# Designing an antibody Fv against Replication factor A protein 3

The target, Replication factor A protein 3 from Agaricomycetes (possibly one domain of it): MAEHVSTRVNSARLPQYVGRTVRLACKVLKLQGETALVEASDGGQVHVRLTRDANVTDTYIEVIGSVLDESTIKMMACINMGSHLNMQLVNDTIELVHDPRFMGRIF

The starting Fv: VH: QVQLVQSGAEVKKPGSSVKVSCKASGYTFTNDKIHWVRQAPGQGLEWMGIINVKYRVRYYNQRFKGRVTITADESTSTAYMELSSLRSEDTAVYYCARQELYDPESIYWGQGTLVTVSS VL: DIVMTQTPLSLSVTPGQPASISCRSSQSLLIVDGSNLLHWYLQKPGQSPQLLIYKASNRASGVPDRFSGSGSGTDFTLKISRVEAEDVGVYYCMQSLLEPYTFGQGTKLEIK

Computed backbone of the complex, before any changes:
Amino acid sequence: MAEHVSTRVNSARLPQYVGRTVRLACKVLKLQGETALVEASDGGQVHVRLTRDANVTDTYIEVIGSVLDESTIKMMACINMGSHLNMQLVNDTIELVHDPRFMGRIF
Amino acid sequence: QVQLVQSGAEVKKPGSSVKVSCKASGYTFTNDKIHWVRQAPGQGLEWMGIINVKYRVRYYNQRFKGRVTITADESTSTAYMELSSLRSEDTAVYYCARQELYDPESIYWGQGTLVTVSS
Amino acid sequence: DIVMTQTPLSLSVTPGQPASISCRSSQSLLIVDGSNLLHWYLQKPGQSPQLLIYKASNRASGVPDRFSGSGSGTDFTLKISRVEAEDVGVYYCMQSLLEPYTFGQGTKLEIK
């Protein structure tokens, strides 16, 4: 398999993805130079190491990046998602995708 | 109607551990955060840590140097806080507080549990 | 850790008169969505804390409109337009921006 599909995660699943590329939908809390503090769909705080050319303009974004540890992602790309997002719905969808009863059968 | 009922007062010796329970009634834990906060006699409030019950995401205040453990049992709607290696300075009222994950005003406090640590 | 500093630490107020409590944080609590992660609690004698104001200026359900919160960034104020006997207790500000969450030292409000 030549390509690896990025999986959407919440903060609770980051430890299982250390060293892998993920997609994290999140609310931006603070931008602090080269880092951002964000809140994932399950309410967990995540530290994002921004790229130099990151264009974070919205309150809600999706971070595509490498998981460095249980609470840190190195950003590779950012998708701006506006000023509103239903994080409960996002989180329920992420948990459905990771449910063993459905993983590999539907998704 | 949400109620949080905490376990009863305890008297402990230095060096031992205490485990305080916090049981919710009137609803089932869903997307909840449980905070633990303590208050020494005549003192202010001190935040100890938090757990997201369903996903077991935890943070502990490093002031307790790994002496605090917070757990939850979703099936019984009960959260627990264990403090080990007790010192006399740990004498306090220990509170749990429940907050819905997506509703910032939805916070409810337990009645508090007095833990007394004395020789 | 974010340090929260309240002033005054004690306040004695004649019934019907206004009261004002200040809270300063060691770093800005303003987040990108324009809200401030600063909250006010009241602990009445012998009771658990209860939420009064969340996100600097929003009254919690059931809180009388004589309570109001204001401020942004590092400086916040809780005001009681007319103090009543039931308002006696200790008032705490609390930040929820960075773990560990932290409280101010408390302001004891008494009726004189």
């Amino acid at each position: 398999m030549a390509e690896h599909v990025s999986t959407r995660v919440n903060s609770a699943r980051l430890p299982q993805y250390v060293g892998r590329t993920v997609r994290l939908a999140c609310k931006v809390l603070k931008l602090q130079g080269e880092t951002a503090l964000v809140e994932a769909s399950d309410g967990g705080q995540v530290h994002v190491r921004l790229t130099r050319d990151a264009n974070v303009t919205d309150t809600y974004i999706e971070v595509i990046g490498s998981v460095l540890d249980e609470s840190t992602i190195k950003m590779m790309a950012c998708i701006n998602m506006g000023s509103h997002l239903n994080m409960q719905l996002v989180n329920d969808t992420i948990e459905l995708v990771h449910d063993p009863r459905f993983m590999g059968r539907i998704f | 109607q949400v109620q949080l009922v905490q376990s009863g007062a305890e008297v402990k010796k230095p060096g031992s551990s205490v485990k305080v329970s916090c049981k919710a009634s009137g609803y089932t834990f869903t997307n909840d955060k449980i905070h633990w906060v303590r208050q020494a006699p005549g003192q202010g409030l001190e935040w100890m840590g938090i757990i997201n019950v369903k996903y077991r995401v935890r943070y502990y205040n490093q002031r307790f140097k790994g002496r605090v453990t917070i757990t939850a049992d979703e099936s019984t709607s009960t959260a627990y806080m264990e403090l080990s290696s007790l010192r006399s300075e740990d004498t306090a009222v220990y509170y749990c507080a429940r907050q819905e994950l997506y509703d910032p005003e939805s916070i409810y406090w337990g009645q508090g549990t007095l833990v007394t640590v004395s020789s | 850790d974010i340090v929260m500093t309240q002033t005054p630490l004690s306040l004695s107020v004649t019934p019907g008169q206004p009261a004002s409590i200040s809270c300063r944080s060691s770093q800005s609590l303003l987040i990108v969505d324009g809200s401030n992660l600063l909250h006010w609690y009241l602990q009445k004698p012998g009771q658990s804390p209860q939420l009064l104001i969340y996100k600097a200026s929003n009254r919690a359900s059931g809180v009388p409109d004589r309570f109001s919160g204001s401020g942004s960034g590092t400086d916040f104020t809780l005001k009681i337009s007319r103090v009543e006997a039931e308002d006696v207790g200790v008032y705490y500000c609390m930040q929820s921006l960075l773990e560990p969450y932290t409280f101010g030292q408390g302001t004891k409000l008494e009726i004189k």

H: and L: mark the binder's heavy and light chains, each numbered sequentially, and target residues have no prefix. The heavy chain meets a target loop at Ser41 and Asp42, along with helical residues including Ala12, Met87, Gln88, Asn91 and Glu95. The light chain follows the strand from Lys27 to Lys30 and reaches Gln45.

All structures and binding effects here are computed, not measured. Each trial alters the baseline, the best design so far.

## Trial 1

Q: Is H:Tyr102→Arg/L:Val32→Ile/L:Leu98→Trp likely to hurt binding?

A: Yes, severely, the prediction says. In the baseline, H:Tyr102 hydrogen-bonds to the Ser41 backbone and rests against Met87 and Gln88, L:Val32 pairs backbones with Leu29, and L:Leu98 grazes Leu37. The variant cannot be placed reliably, so the cause is unclear.

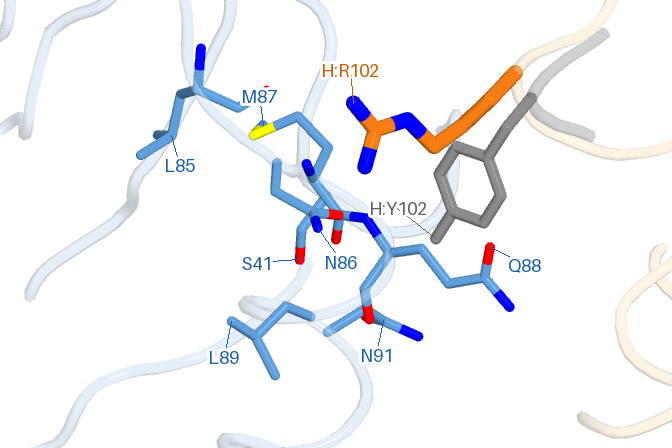
H:Tyr102→Arg overlaid on the baseline pose, with the old side chain gray, the new one orange and target residues, including Ser41, Met87 and Gln88, blue. Dashes in these pictures mark polar contacts in a single prediction; a bond that most other predictions lack is treated as absent in the text.

## Trial 2

Q: How does H:Tyr55→Phe/H:Leu101→Asn/H:Tyr102→Leu stack up against the baseline?

A: Far behind in predicted binding, with no dependable pose. The changes remove the H:Tyr55 hydroxyl near Asn91, put a polar group where H:Leu101 meets Asp42, and take away the H:Tyr102 ring. Any of these could matter.

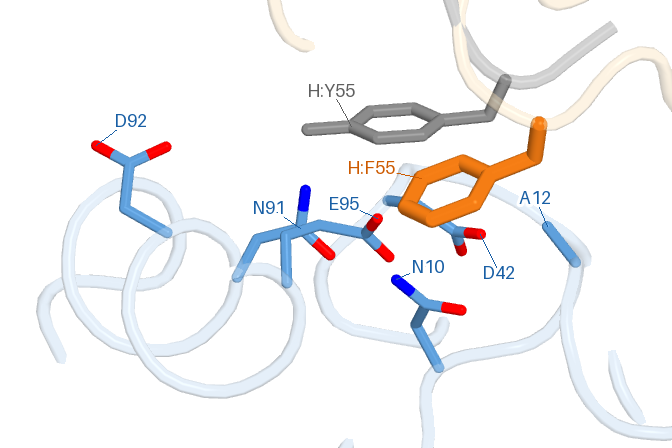
H:Tyr55→Phe overlaid on the baseline pose, near Asp42, Asn91 and Glu95.

## Trial 3

Q: Does H:Val57→Thr push affinity up or down?

A: Up, as modelled, and this becomes the baseline. Threonine, similar in shape to valine, keeps this CDR-H2 position against Ala12, while H:Tyr55 gains hydrogen bonds to Asn10 and Glu95. A more polar neighbour may help the loop settle.

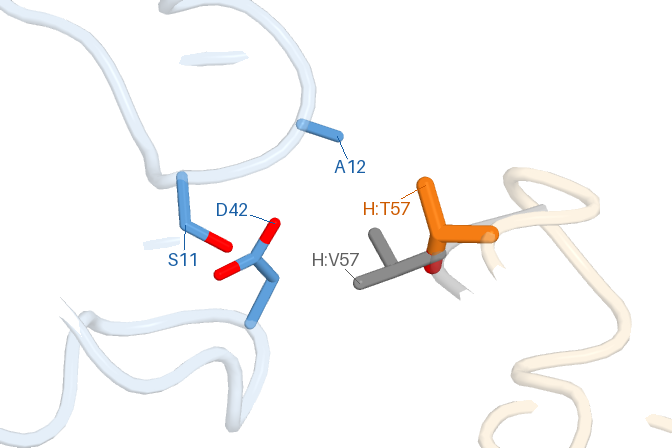
H:Val57→Thr beside Ser11, Ala12 and Asp42.

## Trial 4

Q: Is H:Asn31→Leu/L:Glu99→Arg an upgrade?

A: No, it is a predicted downgrade. H:Leu31 loses asparagine's faint contact with Gln88, and L:Arg99 only brushes Gly43 and Gln45, where glutamate has no lasting contact. Hydrogen bonds from H:Lys33 to the Gly43 backbone and from H:Tyr55 to Asn10 and Glu95 disappear, suggesting an indirect cost.

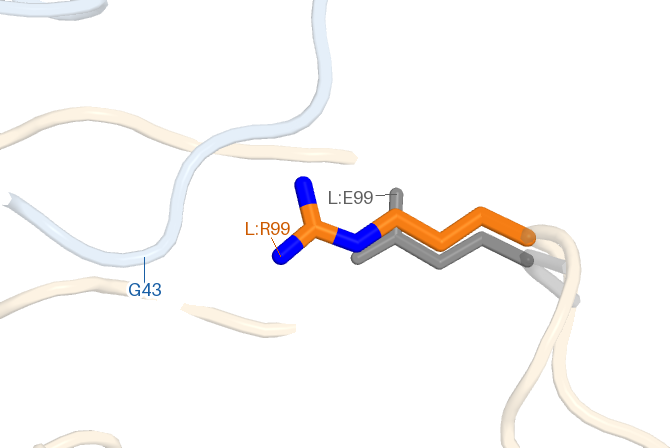
L:Glu99→Arg near Gly43.

## Trial 5

Q: Would you expect H:Lys54→Arg to hurt the interaction?

A: No, computed binding stays about the same, and the baseline stands. Arginine lies against Glu95, which lysine only skims, but the charge is unchanged and the closer contact brings no clear benefit.

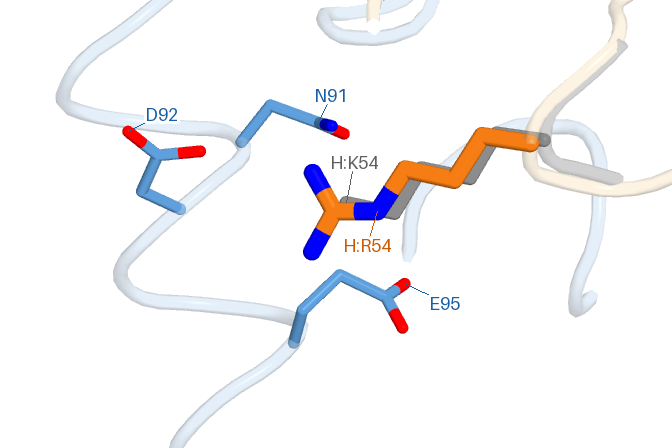
H:Lys54→Arg beside Asn91, Asp92 and Glu95.

## Trial 6

Q: How does H:Tyr55→Lys compare with the baseline?

A: It is predicted to fall far behind. Lysine still touches Ala12 and Asp42 but loses the packing against Glu95 and the hydrogen bonds to Asn10, Asn91 and Glu95. The H:Lys33 bond to Gly43 also goes. Despite its acidic residues, this spot seems to prefer uncharged bulk.

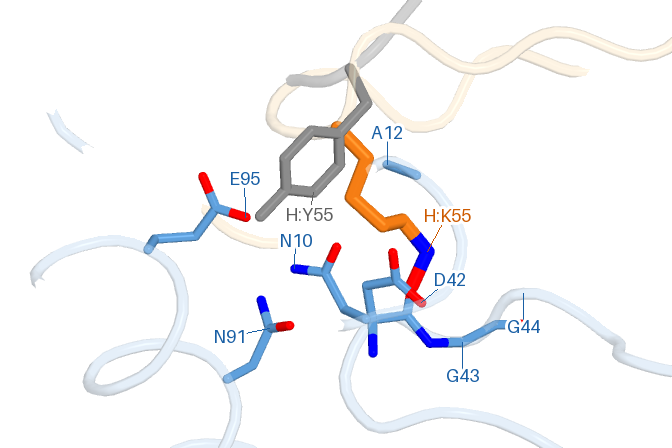
H:Tyr55→Lys among Asn10, Ala12, Asp42, Asn91 and Glu95.

## Trial 7

Q: Which way does H:Leu101→Arg/L:Ser28→Trp/L:Leu30→Trp move affinity?

A: Sharply down in the prediction, with no reliable pose. In the baseline, H:Leu101 rests on Asp42, while L:Ser28 and the L:Leu30 backbone hydrogen-bond to Lys30. Larger side chains may crowd either patch.

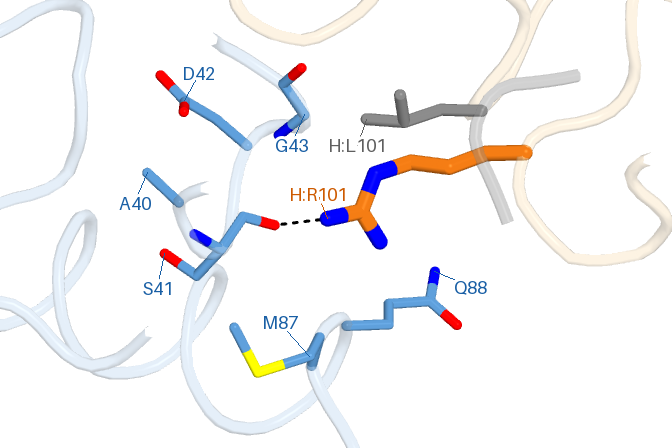
H:Leu101→Arg near Ser41, Asp42 and Gly43.

## Trial 8

Q: Does H:Tyr55→Arg/H:Tyr102→Ala improve on the baseline?

A: No, it is a large predicted downgrade, and no convincing complex emerges. Both tyrosines supply packing and hydrogen bonds, which a flexible cation and a methyl group probably cannot replace.

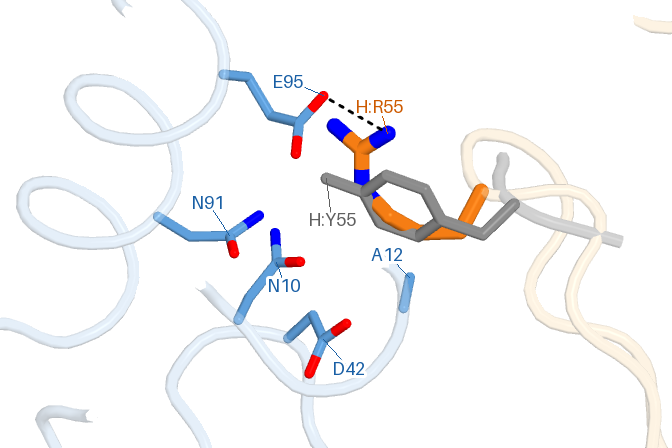
H:Tyr55→Arg near Asp42, Asn91 and Glu95.

## Trial 9

Q: Is H:Tyr55→Asp/H:Thr57→Gly likely to weaken binding?

A: Yes, greatly, as computed. H:Asp55 loses tyrosine's hydrogen bonds and brings negative charge close to Asp42 and Glu95, which probably repel it. H:Gly57 retains little of threonine's contact with Ala12. A new salt bridge from H:Lys54 to Asp92 does not compensate.

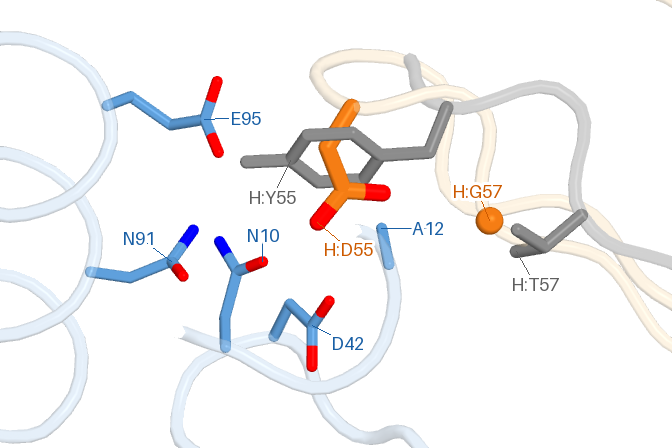
H:Tyr55→Asp/H:Thr57→Gly beside Ala12, Asp42 and Glu95.

## Trial 10

Q: Where does H:Asn31→Tyr/H:Lys33→His/H:Tyr102→Met stand against the baseline?

A: Far behind in modelled binding. The changes replace a marginal contact with Gln88, the lysine that bonds to Gly43, and the tyrosine spanning Ser41, Met87 and Gln88. With no trustworthy pose, the new contacts are unknown.

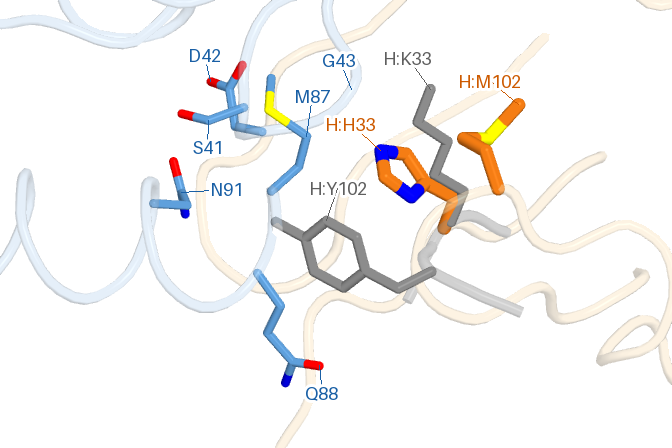
H:Lys33→His/H:Tyr102→Met overlaid on the baseline pose, near Ser41, Gly43, Met87 and Gln88.

## Trial 11

Q: Does H:Thr28→Ser/H:Lys54→Arg/H:Leu101→Val raise or lower affinity?

A: It raises predicted affinity, and all three changes carry forward. H:Arg54 trades a faint touch on Glu95 for a salt bridge with Asp92. The shorter H:Val101 eases off Asp42, and H:Ser28, like threonine, stays clear of the target. The bridge may help, but arginine alone is neutral in trial 5, so the credit belongs to the combination.

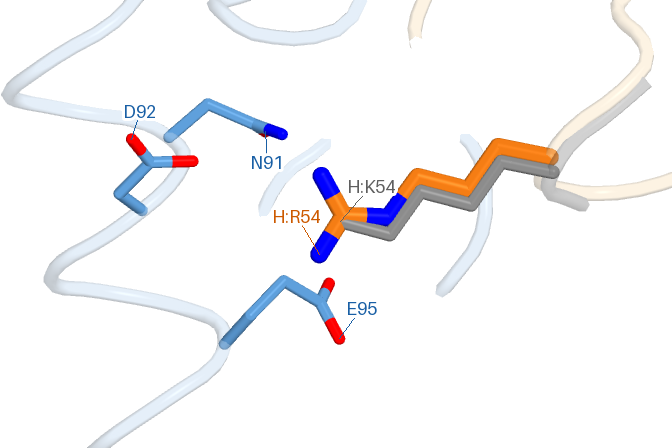
H:Lys54→Arg with Asn91, Asp92 and Glu95.

## Trial 12

Q: Is H:Tyr102→Glu/L:Ile31→Gln a step up?

A: No, it is a long step down in computed binding. H:Glu102 loses Ser41 and Met87 and hardly reaches Gln88, while L:Gln31 gives up isoleucine's packing against Leu29. The pose shifts, making some new contacts but breaking hydrogen bonds, including H:Asn52 to the Asp42 backbone. Both changed positions may need nonpolar surface.

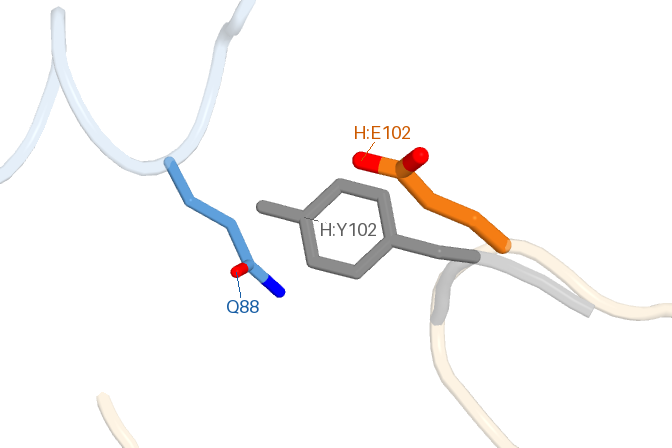
H:Tyr102→Glu near Gln88, with the old binder overlaid on the new pose.

## Trial 13

Q: Will H:Tyr55→Met/L:Glu99→Arg hurt the interaction?

A: No, it is expected to help, and it becomes the baseline. Methionine keeps the packing against Ala12, Asp42 and Glu95 without tyrosine's hydrogen bonds, so those appear dispensable. L:Arg99 newly grazes Gln45, and H:Lys33 loses its bond to Gly43. A flexible, uncharged side chain may fit well, but the contacts do not show which change helps.

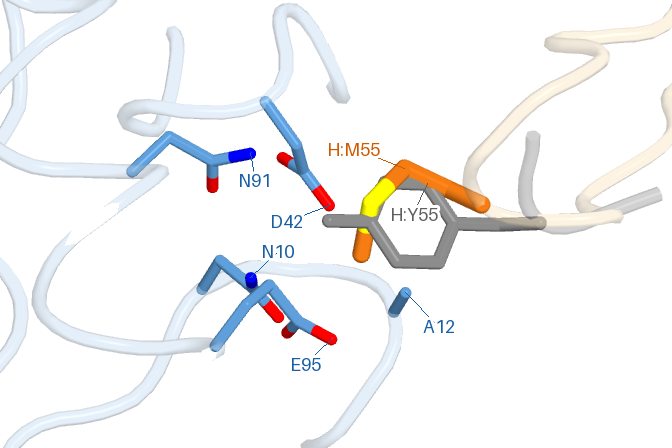
H:Tyr55→Met among Ala12, Asp42 and Glu95.

## Trial 14

Q: How does H:Asn31→Leu/H:Asp32→Ser/H:Met55→Tyr measure up?

A: It is predicted to trail the baseline badly. The restored tyrosine bonds to Asn91 but lacks methionine's contact with Ala12. H:Leu31 still only skims Gln88, and H:Ser32, like aspartate, has no lasting contact. These small differences do not explain so large a drop.

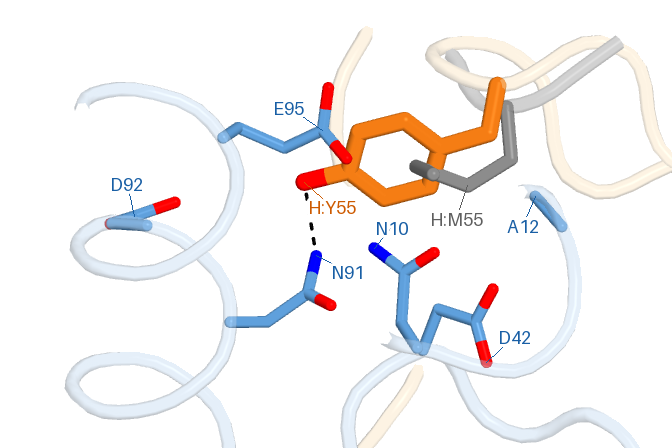
H:Met55→Tyr near Ala12, Asp42, Asn91 and Glu95.

## Trial 15

Q: Does H:Met55→Tyr/H:Glu100→Pro send affinity up or down?

A: Steeply down, as modelled, although tyrosine keeps the packing and regains its bonds to Asn10, Asn91 and Glu95. Neither H:Glu100 nor the proline holds the target, but proline may distort CDR-H3. Elsewhere, L:Ser28 loses a hydrogen bond to Lys30 and L:Asp33 picks up Thr59.

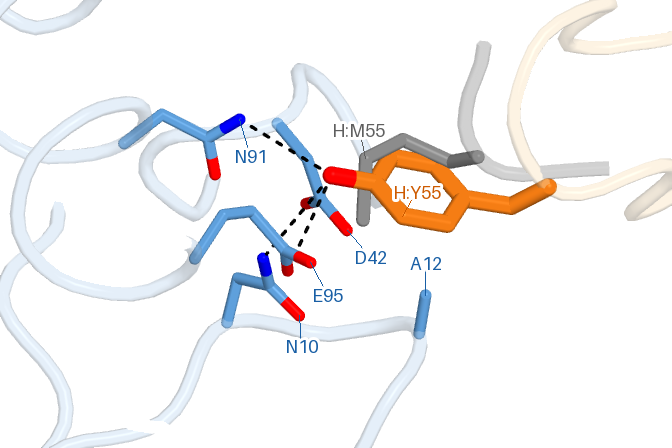
H:Met55→Tyr beside Asn10, Asn91 and Glu95.

## Trial 16

Q: Is L:Ser28→Ile/L:Ile31→Phe an upgrade?

A: No, it is a major predicted downgrade, with no settled pose. Isoleucine lacks the hydroxyl that L:Ser28 offers Lys30, and phenylalanine may be too bulky where L:Ile31 meets Leu29.

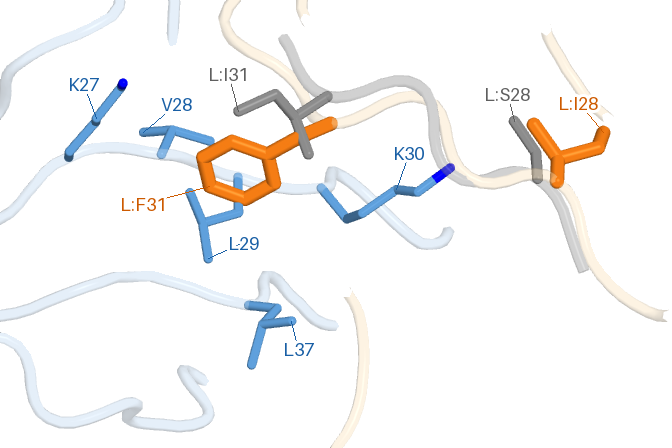
L:Ser28→Ile/L:Ile31→Phe overlaid on the baseline pose, along Lys27 to Lys30.

## Trial 17

Q: Is H:Asn31→Leu/H:Ile107→Val likely to harm binding?

A: Yes, the computed loss is large and the pose becomes uncertain. The contacts do not explain it, since H:Asn31 scarcely meets Gln88 and H:Ile107 lies off the interface.

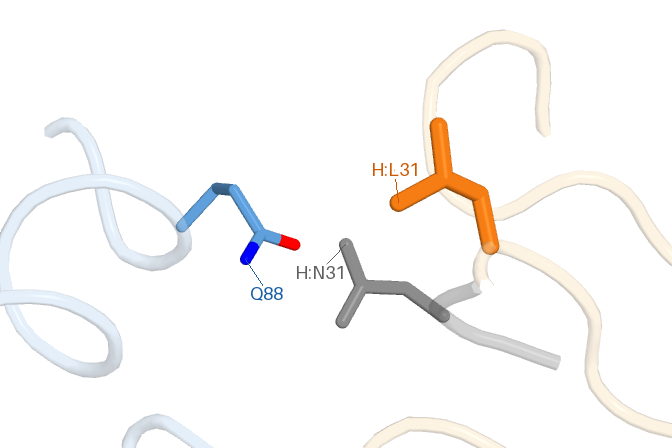
H:Asn31→Leu near Gln88.

## Trial 18

Q: How does H:Asn31→Leu/H:Lys33→Phe/H:Ser106→Asp stack up?

A: Roughly level in predicted binding, so the baseline stays. H:Phe33 adds packing against Gly43, H:Leu31 remains at the fringe by Gln88, and H:Asp106, like serine, makes no lasting contact. The added packing may offset a cost from the other changes.

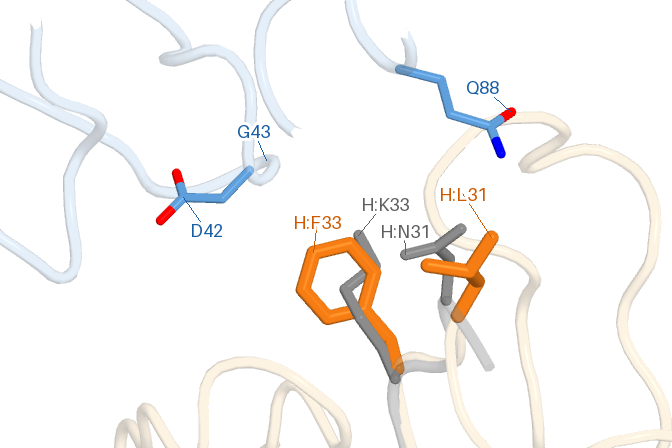
H:Asn31→Leu/H:Lys33→Phe near Asp42, Gly43 and Gln88.

## The resulting design

The best design overall comes from trial 13: VH: QVQLVQSGAEVKKPGSSVKVSCKASGYSFTNDKIHWVRQAPGQGLEWMGIINVRMRTRYYNQRFKGRVTITADESTSTAYMELSSLRSEDTAVYYCARQEVYDPESIYWGQGTLVTVSS VL: DIVMTQTPLSLSVTPGQPASISCRSSQSLLIVDGSNLLHWYLQKPGQSPQLLIYKASNRASGVPDRFSGSGSGTDFTLKISRVEAEDVGVYYCMQSLLRPYTFGQGTKLEIK

It carries H:Thr28→Ser/H:Lys54→Arg/H:Tyr55→Met/H:Val57→Thr/H:Leu101→Val/L:Glu99→Arg. Its interface is confidently modelled, and it is predicted to bind far better than the start.

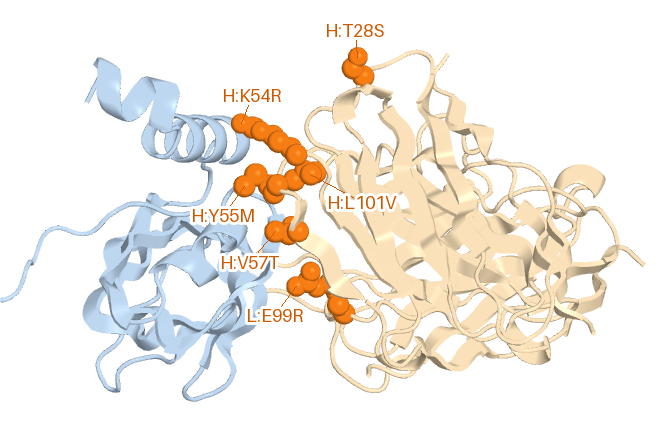
The whole final complex, with the target pale blue, the binder pale orange and side chains that differ from the start as orange spheres.

## What this target wants

In CDR-H2, the predictions favor uncharged bulk against Ala12, Asp42 and Glu95, supplied by H:Met55 in the best design, with the small, polar H:Thr57 alongside. Only that threonine shows a gain on its own. H:Asn52 holds the Asp42 backbone, and H:Arg54 offers positive charge to Asp92.

They also favor keeping H:Tyr102, which combines packing against Met87 and Gln88 with a bond to Ser41. Every variant replacing it fares far worse, though always alongside other changes. In CDR-L1, they favor the original residues: small, polar L:Ser28 at Lys30, aliphatic L:Leu30, L:Ile31 and L:Val32 along the strand, and acidic L:Asp33 at Lys27. Nearby, L:Leu97 lies against Lys30 and bonds to Gln45 through its backbone.

The predictions argue against either charge in place of H:Met55 and, less directly, against large aromatics in CDR-L1. They also suggest caution with heavy-chain loop residues that hardly meet the target, since changes there can accompany large predicted losses.